# A minibinder for a chemoreceptor zinc-binding domain

The target is a chemoreceptor zinc-binding domain-containing protein from Candidatus Competibacteraceae, possibly a single domain of it.

Target sequence: MPQLINQFINAHLQWISKLTASIYGGQIPDRDTASVDNVCALGKWIHGEGNQLHGNVKGFAELREKHRQFHLAVGQVIDLVNANKVDEAKVEMASGKFRQISGEVVNLLSRLRNSIKGVDMAQ

Starting binder sequence: QSPESYAAALARITRAFAEIREMVEEAFENAESDEELDEALQRIFNNDPFDFLDEFFKEVDEEEQ

Co-folded model of the target and the binder:
């Protein structure tokens, strides 16, 4: 279980990398699938097995909400890139709402890992 | 933007994020407590490594001019 949270953090990094690449002419992710919170691996877990097993663990609801906000922010960056507003996209990723939400998702994932360890011990 | 310019930017992006990934792996490997892990991840995602993005974008833009 804790190794799954590590994998979610690494997948989160890949999103940041893909968005950064799209600013410099890389493939732009599909806006509709990238902006929703139920298609990626973490999202599928949050809305499925994770909710079933850990939905009442402290921090789970907050992670779900912040992860949803992260995918909305991904969509906003994609909108800027698609509108050829590359400088605005760079600001969002470097110092804007996207960067702030990205860090909060990781912090919540780490704290959820800690909470899950406590719950697993009670079994 | 030329294919060669894109390839150079992608290589720099790949290298930068590989370094961040190594920092994350090191945090999981080396942390001796949950609190230490939380602090290490906060440094990686809320502070110095991601603050480089502004400088990174400036450097890449200057190379493409």
């Amino acid at each position: 279980m804790p190794q799954l949270i590590n994998q979610f953090i690494n997948a989160h990094l890949q999103w940041i990398s893909k968005l950064t690449a799209s600013i410099y002419g890389g493939q732009i992710p599909d806006r509709d699938t990238a902006s929703v919170d139920n298609v990626c691996a973490l999202g599928k877990w949050i809305h499925g097995e994770g909710n079933q097993l850990h939905g009442n663990v402290k921090g789970f609801a907050e992670l779900r909400e912040k992860h949803r906000q992260f995918h909305l922010a991904v969509g906003q960056v994609i909108d800027l890139v698609n509108a050829n507003k590359v400088d605005e996209a760079k600001v969002e990723m470097a110092s804007g709402k996207f960067r702030q939400i990205s860090g909060e998702v990781v912090n919540l994932l780490s704290r959820l890992r800690n909470s899950i360890k406590g719950v697993d011990m009670a079994q | 933007q030329s294919p060669e310019s894109y390839a150079a930017a992608l290589a720099r992006i790949t290298r930068a994020f590989a370094e961040i990934r190594e920092m994350v792996e090191e945090a999981f490997e080396n942390a001796e407590s949950d609190e230490e892990l939380d602090e290490a991840l906060q440094r990686i995602f809320n502070n110095d490594p991601f603050d480089f993005l502004d400088e990174f974008f400036k450097e890449v833009d200057e190379e493409e001019q």

All structures and binding effects described here are computed predictions, not laboratory measurements.

## The first helix and its neighbors

Trial 1 puts tyrosine in place of the binder's Phe28 and is predicted to diminish binding. Phe28, in the first helix, rests against target Asn6 and Ile9. The added hydroxyl may be costly to bury there, though the variant cannot be placed reliably on the target. The starting design remains the current lead.

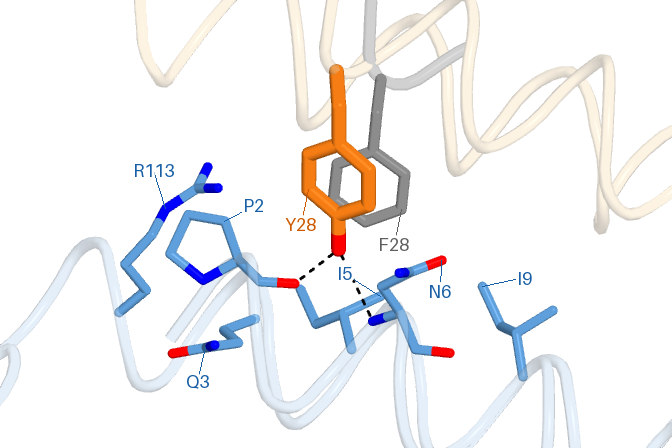
Tyrosine (orange) in place of the binder's Phe28 (gray), with target residues including Asn6, Ile9 and Arg113 in blue. Here and below, any dashes link polar atoms that lie close in one sampled model; the text goes by what most predictions agree on, which may be fewer bonds.

Trial 2, with proline in place of Phe17 and phenylalanine in place of Leu41, is computed to be unfavorable. Phe17 lies against target Ile16 and Ser17, while Leu41, in the second helix, grazes target Ile9, Val106 and Ser110. The new contacts are uncertain. Proline could disrupt the first helix, or the larger ring at position 41 could crowd the interface.

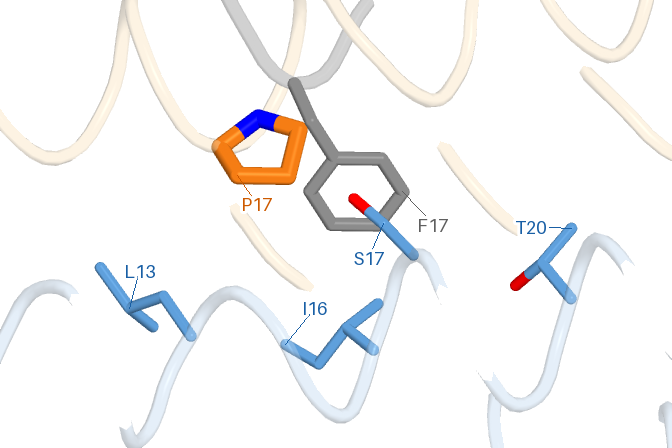
Proline in place of Phe17, near target Leu13, Ile16, Ser17 and Thr20.

Leucine in place of Val24, glycine in place of Leu41 and alanine in place of Asp51 are together predicted to diminish binding in trial 3. Val24 and Leu41 meet the target only lightly, and Asp51 forms a salt bridge with target Arg99. No dependable complex emerges. Losing the charge may matter, as may glycine's tendency to loosen a helix.

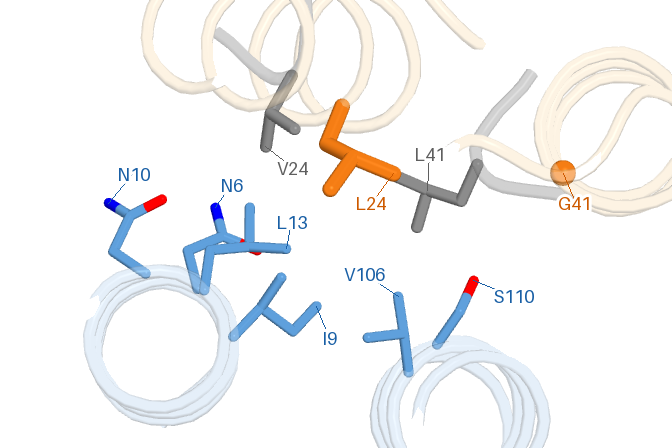
Leucine in place of Val24 and glycine in place of Leu41, with target Ile9, Leu13, Val106 and Ser110.

Trial 4 pairs lysine in place of Phe17 with asparagine in place of Phe50, and the result is computed to be unfavorable. The original rings reach target Ile16 from different helices. Polar side chains probably cover that nonpolar residue poorly, although the variant's binding geometry is unresolved.

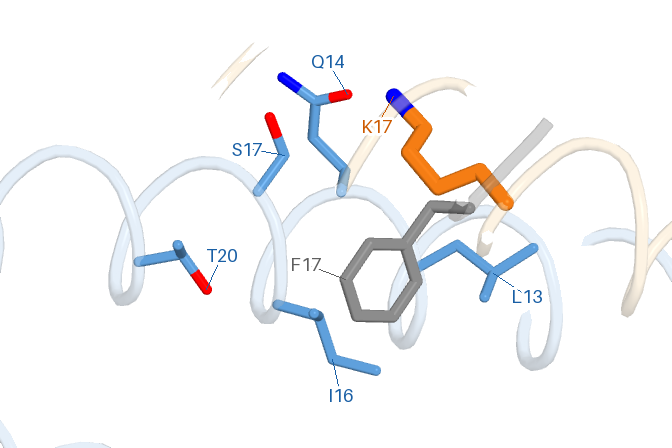
Lysine in place of Phe17, beside target Leu13, Ile16 and Ser17.

In trial 5, leucine in place of Phe28 and proline in place of Phe50 leave predicted binding about the same. Leu28 keeps the contact with target Asn6 but not Ile9, and Pro50 gives up target Ile16. Elsewhere, the binder's Asp38 gains a salt bridge to target Arg111, while Asp34 and Leu37 lose their hold on target Arg113. Such gains and losses may cancel. Neither swap is kept.

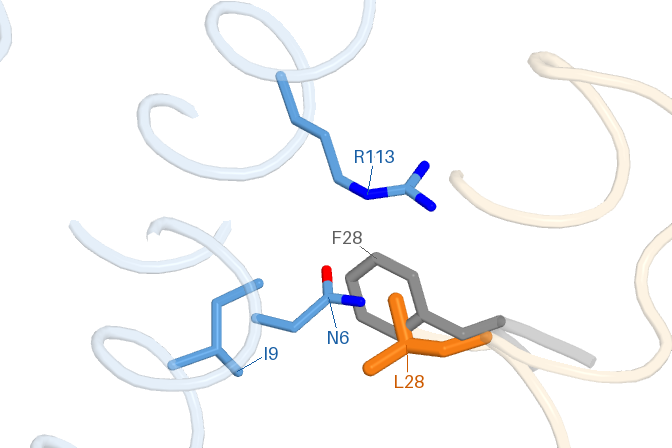
Leucine in place of Phe28, with target Asn6, Ile9 and Arg113.

Trial 6 introduces isoleucine in place of Tyr6, leucine in place of Phe17, glutamate in place of Ile20 and proline in place of Asp38. The set is predicted to diminish binding. In the current lead, Tyr6 meets target Tyr24, Phe17 and Ile20 cover target Ile16 and Leu13, and Asp38 hydrogen-bonds to target Ser110 and Asn114. The variant has no trustworthy placement, but a charge against a leucine and a proline within a helix are both plausible liabilities.

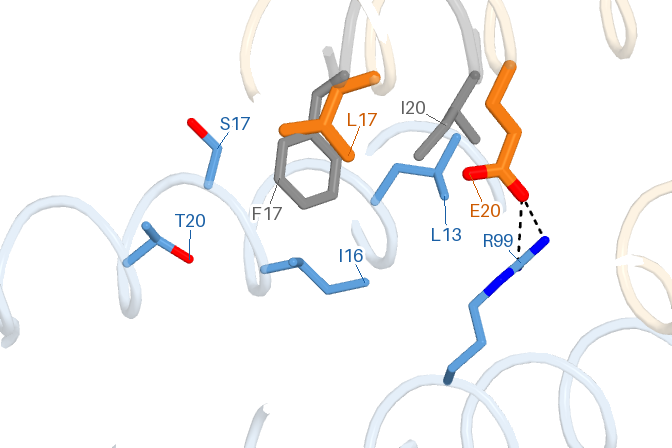
Leucine in place of Phe17 and glutamate in place of Ile20, near target Leu13, Ile16 and Arg99.

## The second helix and the polar contacts

Trial 7 combines leucine in place of Phe28, glutamate in place of Leu53 and isoleucine in place of Val60, and is computed to be unfavorable. Leu53 sits against target Ala94 and Val60 against target Tyr24; where their replacements lie is unclear. Since Leu28 is tolerated in trial 5 and isoleucine resembles valine, the charge at position 53 is the likeliest cause, though it is not tested alone.

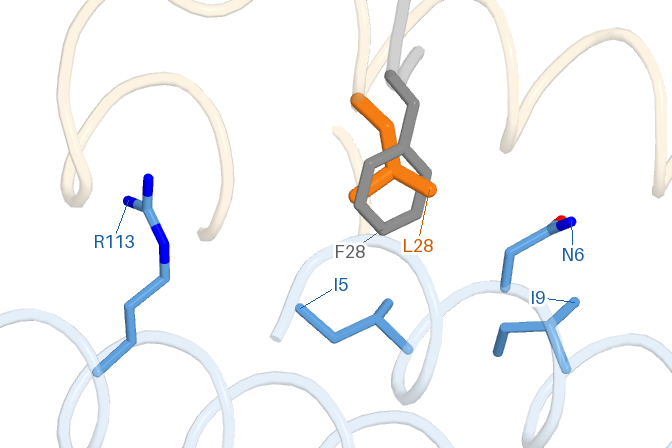
Leucine in place of Phe28, with target Ile5, Asn6, Ile9 and Arg113.

Leucine in place of Asp34, the only swap in trial 8, is predicted to diminish binding. Asp34 forms salt bridges with target Arg113 and Lys117 and touches target Asn114. Leucine's own contacts cannot be established, but an uncharged, greasy side chain probably suits this basic patch less well. The starting design is still the current lead.

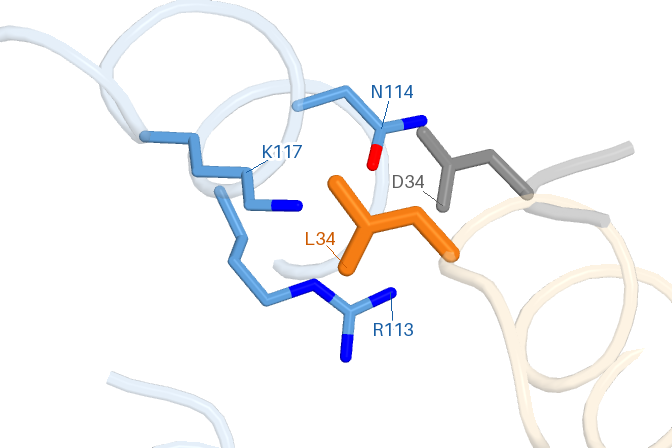
Leucine in place of Asp34, beside target Arg113, Asn114 and Lys117.

Trial 9 brings asparagine in place of Glu25, leucine in place of Phe28, threonine in place of Asp38 and proline in place of Phe50. Together they are predicted to boost binding, and the variant becomes the current lead. Glu25 has no lasting partner, whereas the Asn25 amide can both donate and accept hydrogen bonds, and this residue bonds to target Asn10. Thr38 keeps the hydrogen bond to target Ser110 but not Asn114. Leu41 settles onto target Val106, while Asp34 loses its salt bridges.

Leu28 and Pro50 behave as in trial 5, where they make little difference. That points to Asn25, Thr38 or both as the source of the gain in this background.

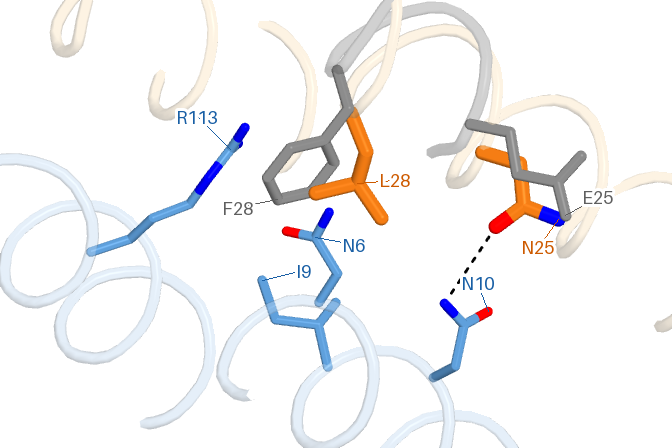
Leucine in place of Phe28 and asparagine in place of Glu25, with target Asn6, Ile9 and Asn10.

## The target helix from Leu13 to Tyr24

With phenylalanine in place of Leu10 and arginine in place of Ile13, trial 10 is computed to be strongly unfavorable. The binder's Leu10 fits against target Ala21 and Gly26, and its Ile13 against target Thr20 and Tyr24. The variant finds no well-defined seat. A larger ring and a long, charged side chain may both fit badly where the helices approach closely.

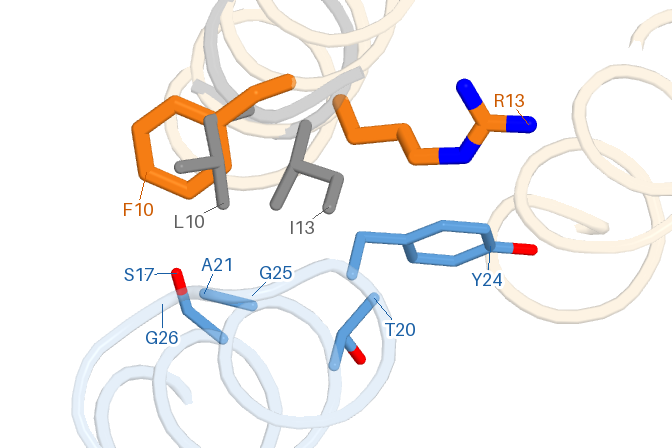
Arginine in place of Ile13 and phenylalanine in place of Leu10, overlaid on the earlier design's pose near target Thr20, Ala21 and Tyr24.

Trial 11, isoleucine in place of Val24, is computed to be roughly neutral. The extra carbon turns a glancing contact with target Leu13 into a firm one. Thr38 and Gln42 gain hydrogen bonds to target Asn114 and Asn107, but Leu37 and Leu41 slip from target Ser110 and Val106. Contacts seem simply to be traded, and Val24 stays.

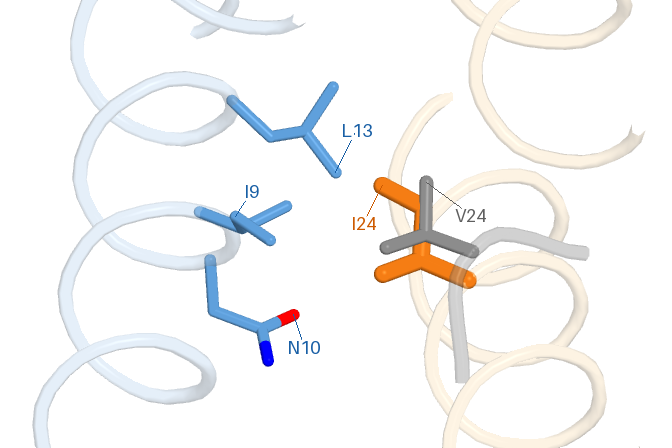
Isoleucine in place of Val24, near target Ile9, Asn10 and Leu13.

Trial 12 has aspartate in place of Tyr6, glycine in place of Leu10, glutamate in place of Arg21 and tyrosine in place of Leu37. It is predicted to diminish binding sharply. Tyr6 and Leu10 cover target Ala21, Tyr24 and the following glycines, Arg21 leans on target Leu13, and Leu37 meets target Ser110 and Arg113. Stripping nonpolar surface from positions 6 and 10 is a reasonable explanation, but the bound arrangement is uncertain and no single swap can be blamed.

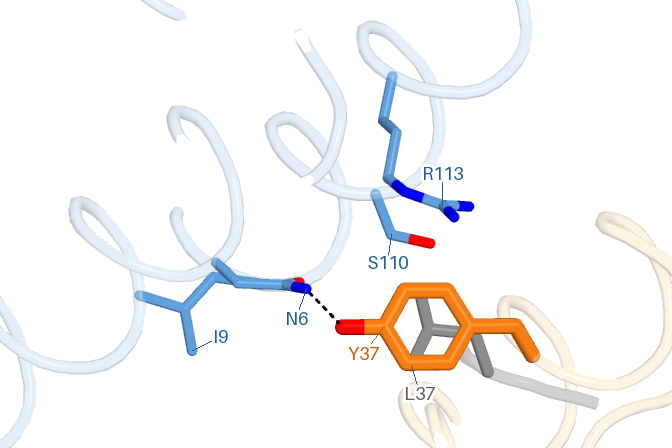
Tyrosine in place of Leu37, with target Asn6, Ile9, Ser110 and Arg113.

Leucine in place of Phe56 is computed to be favorable in trial 13 and joins the current lead. Phe56, in the second helix, touches target Tyr24 in the starting design but by now has no consistent partner. Leu56 only brushes target Thr20. Elsewhere, Phe52 gains contact with target Arg99 and Asn46 leaves target Gly103. These small shifts do not clearly explain the gain.

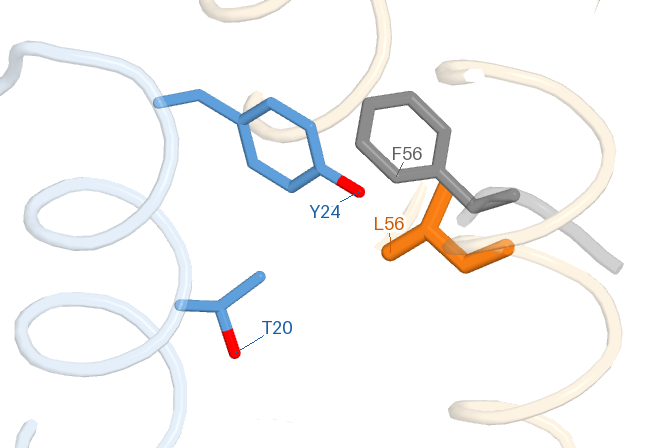
Leucine in place of Phe56, near target Thr20 and Tyr24.

Trial 14 places histidine in place of Phe17, glutamine in place of Leu37 and methionine in place of Val60. The combination is predicted to diminish binding and is dropped. Phe17 now spans target Leu13, Ile16, Ser17 and Thr20, of which His17 retains only Leu13 and Ser17. Gln37 has a weaker contact with target Arg113 than leucine does, while Met60 stays on target Tyr24. Poorer nonpolar coverage at position 17, 37 or both probably accounts for the loss.

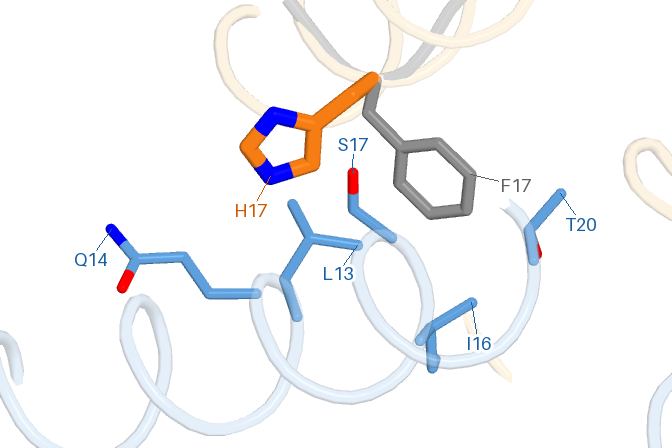
Histidine in place of Phe17, beside target Leu13, Ile16, Ser17 and Thr20.

## The amino terminus and the interface margins

In trial 15, serine in place of Gln1 and histidine in place of Tyr6 are predicted to boost binding, and both are carried forward. Neither residue at the binder's first position engages the target steadily, and His6 lies against target Tyr24 and Gly25 just as tyrosine does. The contacts offer no explanation for the improvement.

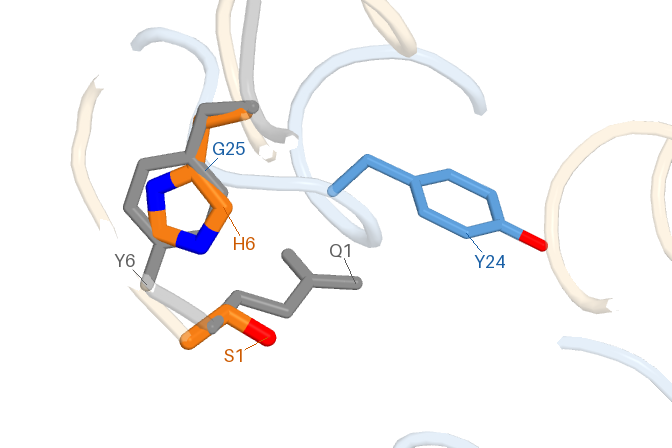
Histidine in place of Tyr6 and serine in place of Gln1, with target Tyr24 and Gly25.

Trial 16 combines glutamate in place of Arg21, valine in place of Pro49 and isoleucine in place of Val60. It is computed to be favorable and becomes the current lead. Glu21 keeps the contact with target Leu13 despite the reversed charge, suggesting that the side chain's carbon stem does the touching. Ile60 stays on target Tyr24, and Val49 skims target Ile16 and Arg99, where proline has no regular contact. Pro50 now meets target Arg99 and Leu53 reaches target Thr20, although Asp51 loses its salt bridge.

Replacing Pro49 may let the second helix settle differently, but the swaps are not separated. Glu21 and Ile60 also occur in unfavorable sets, a reminder that a group's outcome need not apply to each member.

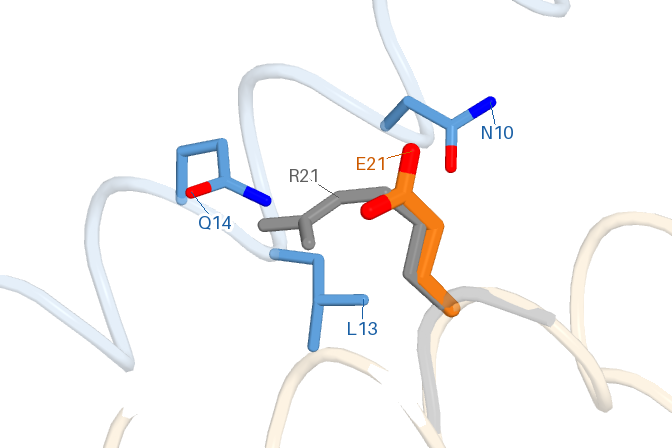
Glutamate in place of Arg21, near target Asn10, Leu13 and Gln14.

## The interface as a whole

The design from trial 16 is the best overall and is predicted to bind far better than the start. It carries Ser1, His6, Glu21, Asn25, Leu28, Thr38, Val49, Pro50, Leu56 and Ile60.

Final binder sequence: SSPESHAAALARITRAFAEIEEMVNEALENAESDEELTEALQRIFNNDVPDFLDELFKEIDEEEQ

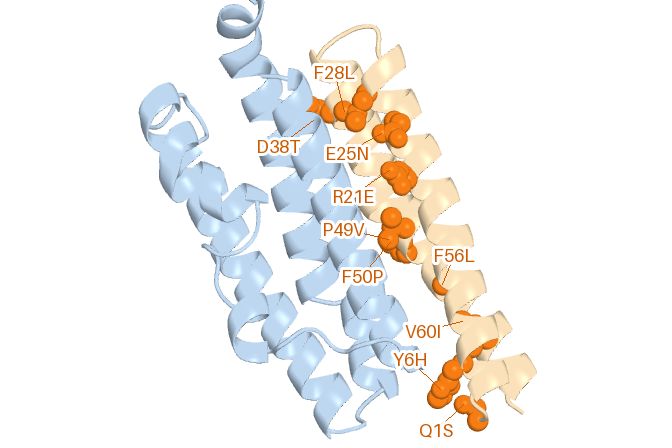
The final complex, with the target in pale blue, the binder in pale orange and side chains that differ from the start as orange spheres.

The predictions favor a largely nonpolar face built from both binder helices. At its center, Phe17 and Phe45 cover target Leu13 and Ile16, supported by Ile20 on target Leu13 and Leu41 on target Val106. Ala9, Leu10, Ile13, Phe57 and Ile60 enclose target Thr20, Ala21 and Tyr24, and Leu53 covers target Met93 and Ala94. Some of these, including Phe45 and Phe57, are never swapped, so their importance is inferred from modelled contacts alone.

Around that face, the predictions favor matched polar groups: asparagine at position 25 for target Asn10, threonine at 38 for target Ser110, and aspartate at 34 near target Lys117. The untested Asp61 pairs with target Lys90. Individual salt bridges can disappear while predicted binding improves, and extra contacts do not guarantee a gain. Position 24 accepts valine or isoleucine, and position 28 phenylalanine or leucine.

The clearest swaps to avoid are tyrosine at 28 and leucine at 34, each computed to be unfavorable alone. Combined swaps also argue, less directly, against replacing Phe17, greatly changing the size of Leu10, or putting charge at positions 13, 20 and 53. Proline depends on its site: it appears in unfavorable sets at 17 and 38, yet the predictions tolerate it at 50.